# Reading the interface between a minibinder and Rpo11

The target is DNA-directed RNA polymerase subunit Rpo11, from Thermoprotei.

Target sequence: MSIDLIPRIKIEKRNDRELIFTLTGDQHGIPNLISKLAIRKPYVSYAAYIVDHPQTSQPRVVIITDGTRDPVDVLIEILIEAKTYAQNLKEAIEKLL

Starting minibinder sequence: SLEEALVGNGFSVPEAREIVRMIRRLSRLKFSLDVLKAQLYSRELGPDSPKAIAGWREARASQ

A model of the two together, with the target as the first chain:
């Protein structure tokens, strides 16, 4: 996999309640996935996936917590959860052999 | 090939091809998620931290 296809996270804003970041490279729909998983968490008060200019800008993700959780820790939990879903689905499909 | 194994298990060729495509997309998704997690641990805890090192090892294993 080329370096240009490796996803990269760029943090635009971070404090104890708010995280705003963009993803560059080959993102595979991950910003949308992250926002959908984030909004389901009880300690997340707001999550969105935003594209200001669809043809020129990278998607931006916003995660805002209720103050009981660090939004970066929330993002890490979401990435772990998404990995687990992807691996479980892949294994289930592979059992069709 | 995986496609041939699926056809041998009763799937049509178009069905087998779609299943192979899904497996490939899931593998790429898992790799991308592993990389992002490793990048976050590296930024939060330092590139030499145990979680950052393990994260990059997981990402390499996903390729």
């Amino acid at each position: 996999m080329s370096i240009d296809l490796i996803p990269r996270i760029k943090i635009e804003k971070r404090n104890d309640r708010e995280l705003i970041f963009t993803l560059t490279g080959d993102q595979h729909g991950i910003p949308n996935l992250i926002s959908k998983l984030a909004i389901r968490k009880p300690y997340v008060s707001y999550a969105a996936y935003i594209v200001d200019h669809p043809q020129t800008s990278q998607p931006r993700v916003v995660i805002i917590t209720d103050g009981t959780r660090d939004p970066v820790d929330v993002l890490i939990e979401i990435l772990i959860e998404a990995k687990t879903y992807a691996q479980n689905l892949k294994e289930a499909i592979e059992k069709l052999l | 090939s995986l496609e041939e194994a699926l056809v041998g298990n009763g799937f049509s060729v178009p069905e087998a091809r779609e299943i192979v495509r899904m497996i490939r997309r899931l593998s790429r998704l898992k790799f991308s998620l592993d990389v992002l997690k490793a990048q976050l641990y590296s930024r939060e805890l330092g590139p030499d931290s145990p979680k950052a090192i393990a994260g990059w090892r997981e990402a390499r294993a996903s390729q």

All structures and effects on binding here are a model's predictions, presumably reasonable but not measured.

## The binder's first two helices

The first variant carries L33E. In binder helix 2, L33 rests against target I30, A82 and K83. Against the running best, here the starting design, L33E likely loses on binding by a wide margin. The model cannot place the variant with confidence. Burying a carboxylate among nonpolar groups probably costs more than the nearby lysine can repay.

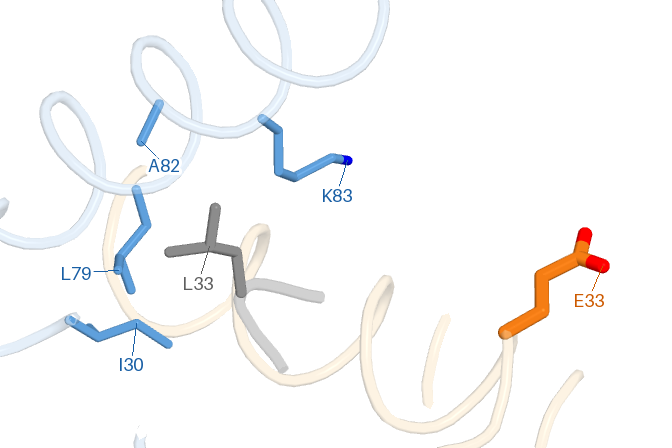
L33E laid onto the earlier pose, with the old side chain gray, the new one orange, and target I30, L79, A82 and K83 blue. Dashes in these pictures mark polar contacts in a single prediction; the description keeps to bonds found in a majority of the models.

A5R changes a helix 1 alanine that only grazes target L97. Versus the running best, this variant is predicted to bind tighter. R5 makes fuller contact with L97, probably because arginine's long hydrocarbon stem reaches where a methyl group cannot. A5R is carried forward.

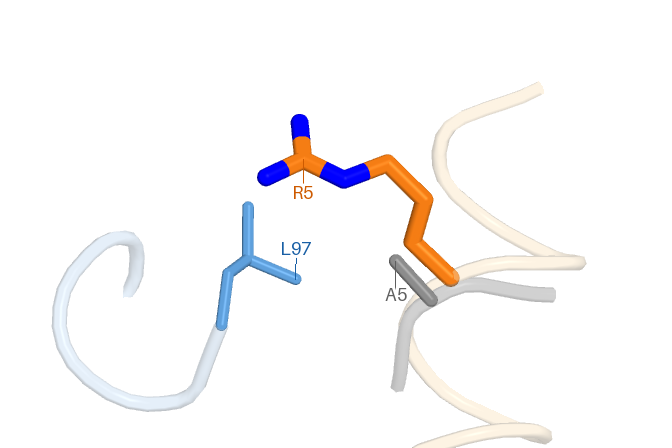
A5R beside target L97.

L26W enlarges a helix 2 residue that sits against target A86, L89 and K90. The takeaway is that predicted binding deteriorates sharply. W26 still meets A86 and L89 but leaves K90, and binder S27 loses its hydrogen bond to that lysine. The indole may be too bulky for the helices to seat as before.

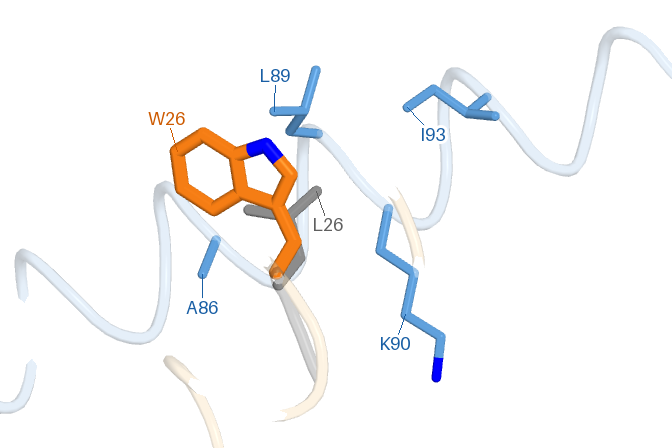
L26W with target A86, L89, K90 and I93.

L36Y alters a helix 2 leucine nestled among target P7, L23, I30 and L79. Computed against the running best, the outcome is strongly negative for binding. The binder shifts its pose, and Y36 finds no lasting contact. This nonpolar pocket seems unable to accept a larger ring tipped with a hydroxyl.

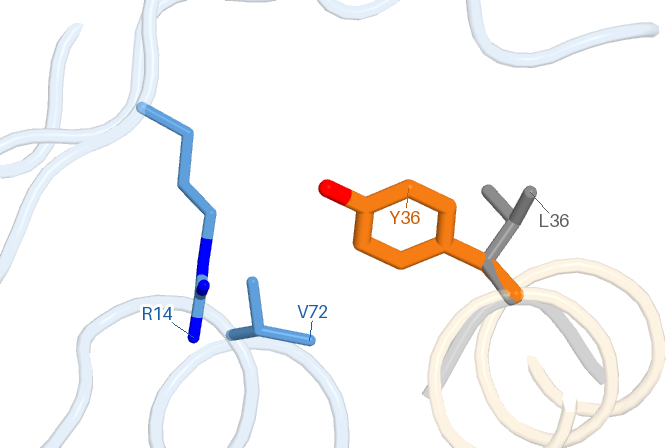
L36Y with the old binder laid onto the new pose, showing target R14 and V72.

## The two ends of the target chain

F11V shrinks a residue in the loop after binder helix 1, where phenylalanine touches target L96. Against the running best, F11V likely ties on binding. V11 no longer reaches the target reliably, which suggests that this contact adds little by itself. The running best keeps F11.

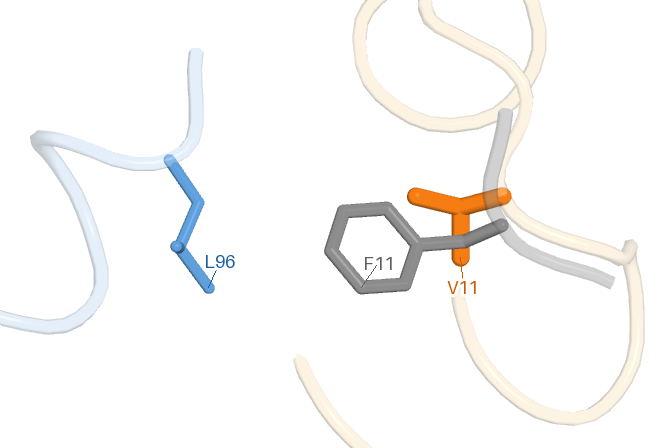
F11V beside target L96.

Q39F replaces a helix 2 glutamine that lies against target I9 and hydrogen-bonds to the backbone of P7 and I9. Set beside the running best, the variant is expected to bind far more weakly. No reliable bound arrangement emerges. A phenyl ring cannot replace the amide's hydrogen bonds, so it may leave target backbone groups without partners.

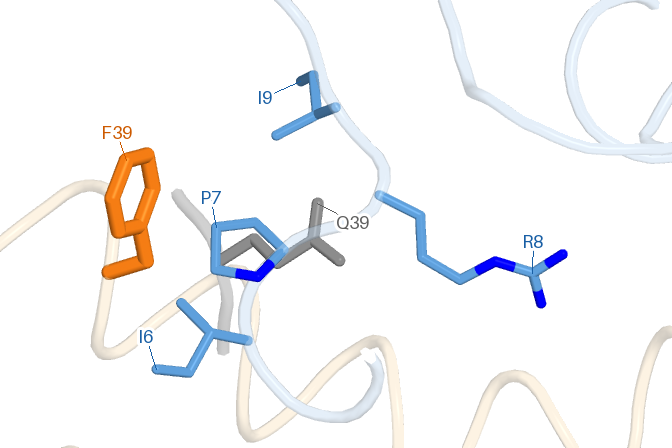
Q39F with target I6, P7, R8 and I9.

L2M edits the start of helix 1, where leucine contacts target L97. Here the takeaway is that predicted binding improves. M2 keeps that contact, while binder N9 gains a hydrogen bond to the backbone of target L96, binder I19 meets L96, and binder I23 reaches target E94. Flexible methionine may let this end of the binder settle closer. L2M joins A5R in the running best.

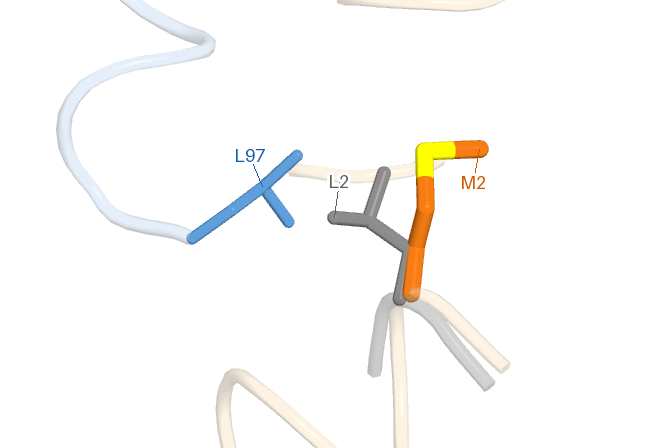
L2M beside target L97.

Q39V puts a small, branched residue in place of the glutamine that bonds to the backbone of target P7 and I9. The computed outcome relative to the running best is heavily negative for binding. The model finds no convincing placement. Since valine fares poorly just as phenylalanine does, the missing amide is a likelier cause than excess bulk.

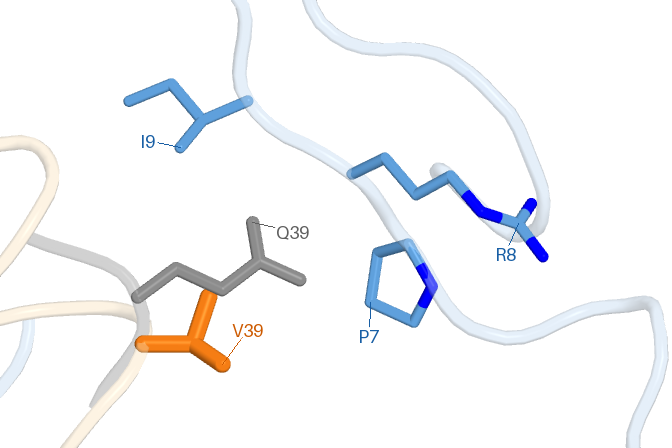
Q39V laid onto the earlier pose, with target P7, R8 and I9.

## Polar positions along helix 2

R25Q removes the charge from a binder residue that has no consistent contact with the target. Against the running best, it likely ties on binding. Q25 is no more engaged, so the position appears to lie outside the working interface. R25 stays.

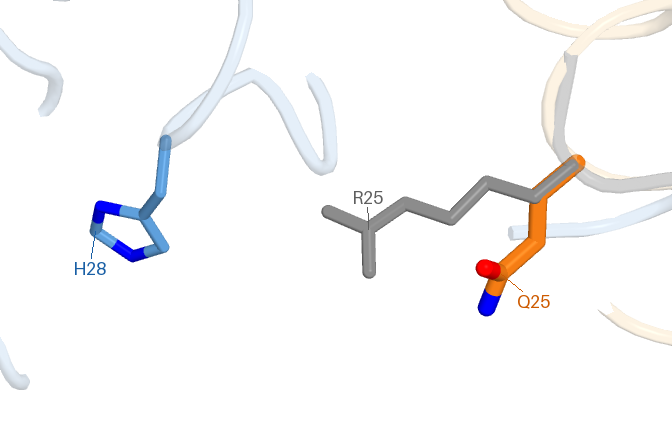
R25Q with target H28.

R28T shortens a binder arginine that leans on target H28. The variant and the running best are predicted to bind about equally. T28 gives up H28 and just brushes target Q27, suggesting that the arginine's contact is dispensable. The edit is not kept.

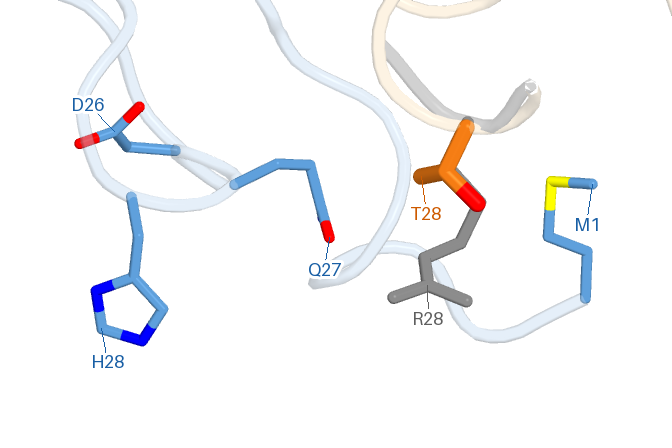
R28T with target M1, D26, Q27 and H28.

Q39Y brings a hydroxyl-bearing ring to the binder site where glutamine bonds to the backbone of target P7 and I9. The takeaway is a steep decline in modelled binding. Y39 still touches I9 but makes none of those bonds. Farther away, binder N9 and I19 lose their hold on target L96. A polar group alone is apparently insufficient: the site seems to need the reach and geometry of glutamine's amide.

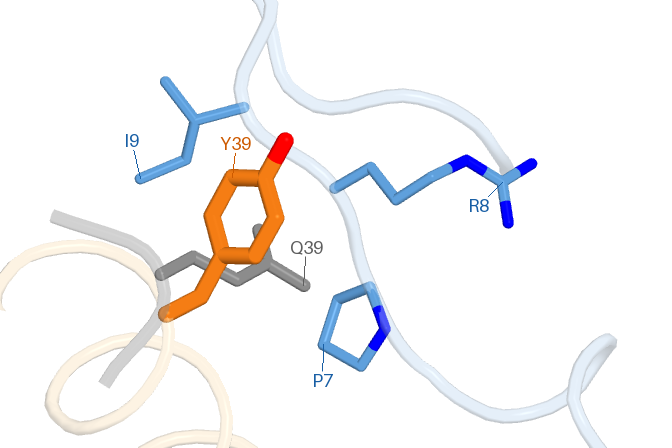
Q39Y with target P7, R8 and I9.

S32K lengthens a small binder residue that touches target P7. Computed against the running best, the outcome is flat for binding. K32 retains P7, reaches target I30, and forms both a salt bridge and a backbone hydrogen bond with target D26. The cost of immobilizing lysine and stripping away its water may cancel these gains, and the edit is left behind.

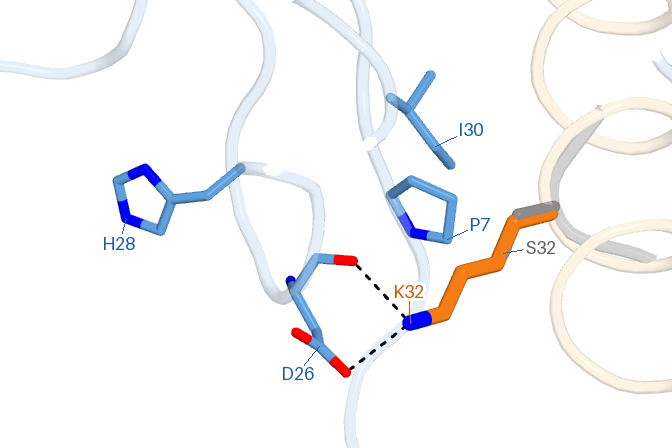
S32K with target P7, D26, H28 and I30.

S32T adds only a methyl group to the same serine beside target P7. It likely draws level with the running best on binding. T32 touches both P7 and target I30, but as with lysine, extra contact here seems to bring little net benefit. S32 remains.

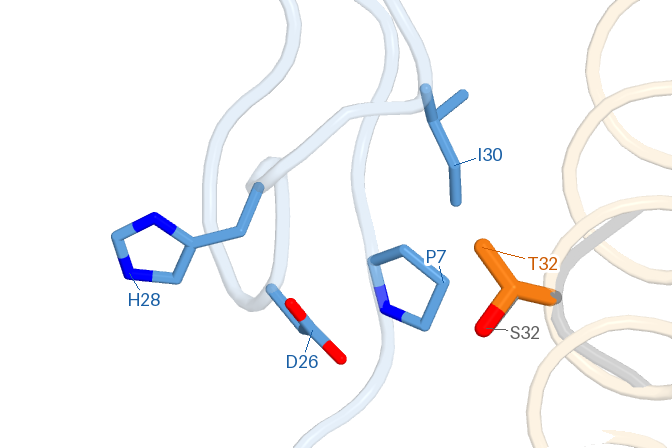
S32T with target P7, D26, H28 and I30.

K30E reverses a charge. Binder K30 lies along target K83 and Q87, hydrogen-bonds to Q87, and sits near the like charge of target K90. The variant and the running best are expected to bind about the same. E30 still touches K83 and Q87 and forms a salt bridge with K90, but the hydrogen bond is gone. These changes may offset each other, or water may blunt the effect of charge here. The edit is not adopted.

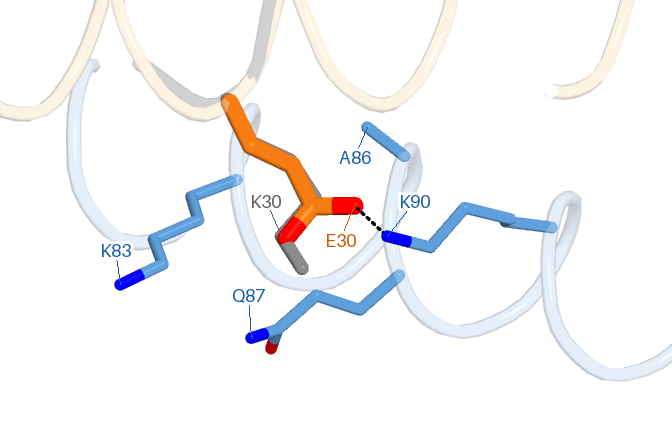
K30E with target K83, A86, Q87 and K90.

R25K preserves the positive charge of binder R25, which has no regular partner on the target. The takeaway is that predicted binding holds steady. K25 also stays clear, supporting the idea that this position matters little to the interface. The running best is unchanged.

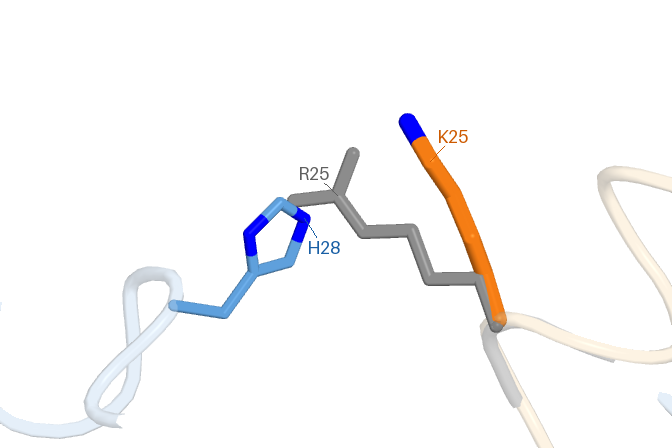
R25K with target H28.

## The target's C-terminal helix and its surroundings

The next variant combines L26E and R43K in helix 2. Binder L26 contacts target A86, L89 and K90, while binder R43 touches target I9 and hydrogen-bonds to its backbone. Against the running best, the computed outcome is strongly negative for binding. E26 forms a salt bridge with K90 but abandons A86 and L89. K43 touches target I9 and I11 without the backbone bond, and binder L6, N9 and I19 let go of target L96. Losing leucine's nonpolar fit is a plausible cause, though neither edit is tested alone.

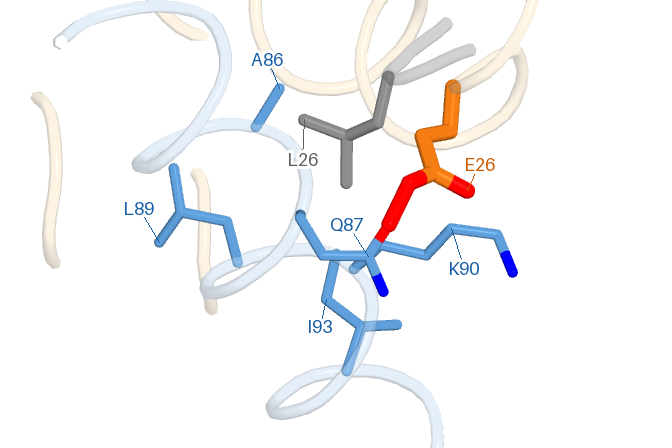
L26E with target A86, Q87, L89, K90 and I93.

M2F and N9W together add aromatic rings to helix 1, where M2 touches target L97 and N9 bonds to the backbone of target L96. Against the running best, the pair likely loses heavily on binding. Both rings meet L97, but the hydrogen bond disappears, and binder L6, F11 and I19 separate from L96. The added bulk may prop this end of the interface open, with either edit or both responsible.

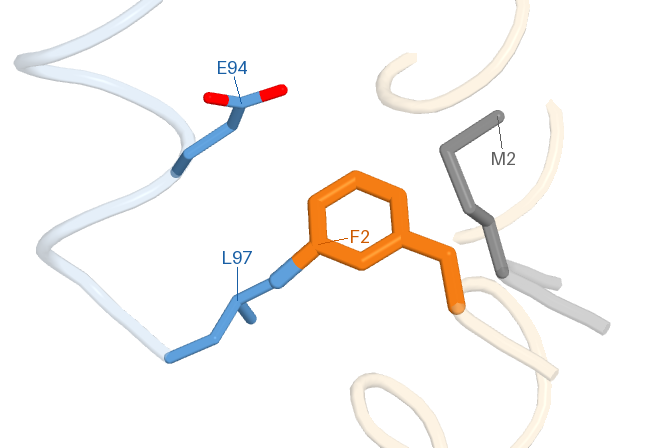
M2F with target E94 and L97.

K30I and F31H change neighbors in helix 2. Binder K30 contacts target K83, bonds to Q87 and lies near K90, whereas binder F31 has no stable contact in the running best. Versus that design, the variant is predicted to bind tighter. Binder I30 fits against target K83, A86 and Q87, H31 skims target I6, and binder V35 loses touch with target P7. Isoleucine may help by covering more nonpolar surface while removing a charge repulsion, but its effect cannot be separated from that of F31H. Both edits are carried forward.

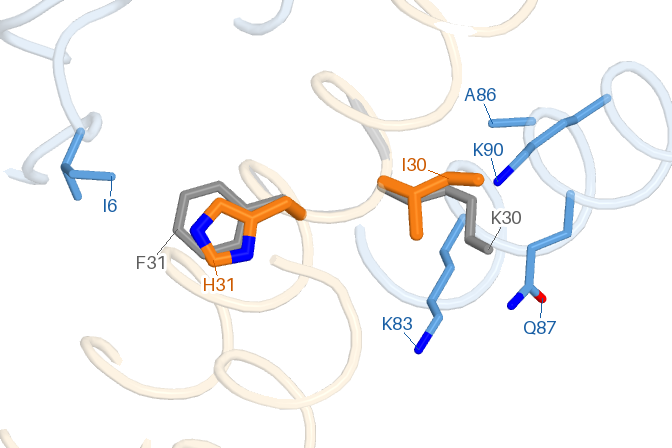
K30I and F31H with target I6, K83, A86, Q87 and K90.

## The whole interface

The best design overall carries L2M, A5R, K30I and F31H. It is predicted to bind far better than the start, and its interface is modelled with confidence.

Final sequence: SMEERLVGNGFSVPEAREIVRMIRRLSRLIHSLDVLKAQLYSRELGPDSPKAIAGWREARASQ

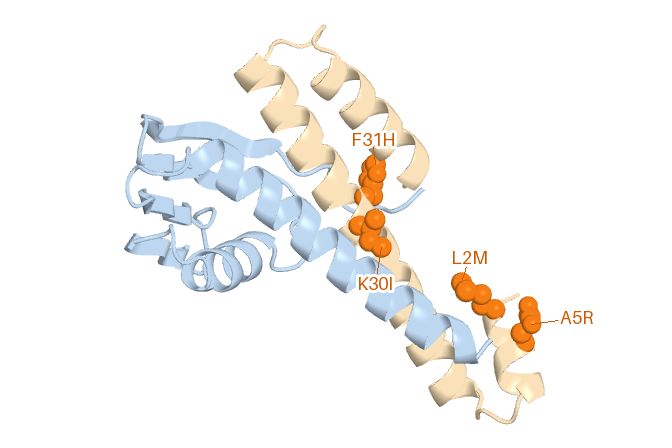
The final complex, with the target pale blue, the binder pale orange, and side chains that differ from the start as orange spheres.

The predictions favor a binder whose helix 2 carries the interface with leucine-sized nonpolar side chains. Binder L26 faces target A86 and L89, binder L33 faces target I30 and A82, and binder L36 fills the pocket formed by target P7, L23, I30 and L79. They also favor glutamine at binder position 39, where the amide bonds to the backbone of target P7 and I9.

Around target L96 and L97, the preferred binder has long, flexible side chains, M2 and R5, and retains the backbone hydrogen bond made by N9. Isoleucine at binder position 30 and histidine at 31 are favored as a pair. Binder positions 11, 25, 28 and 32 tolerate the substitutions tried, and a new salt bridge from 30 or 32 brings no predicted gain.

The predictions argue against a larger ring at binder position 26 or 36, an acid at 33, and loss of the amide at 39. They also disfavor L26E combined with R43K, and aromatic residues placed together at 2 and 9.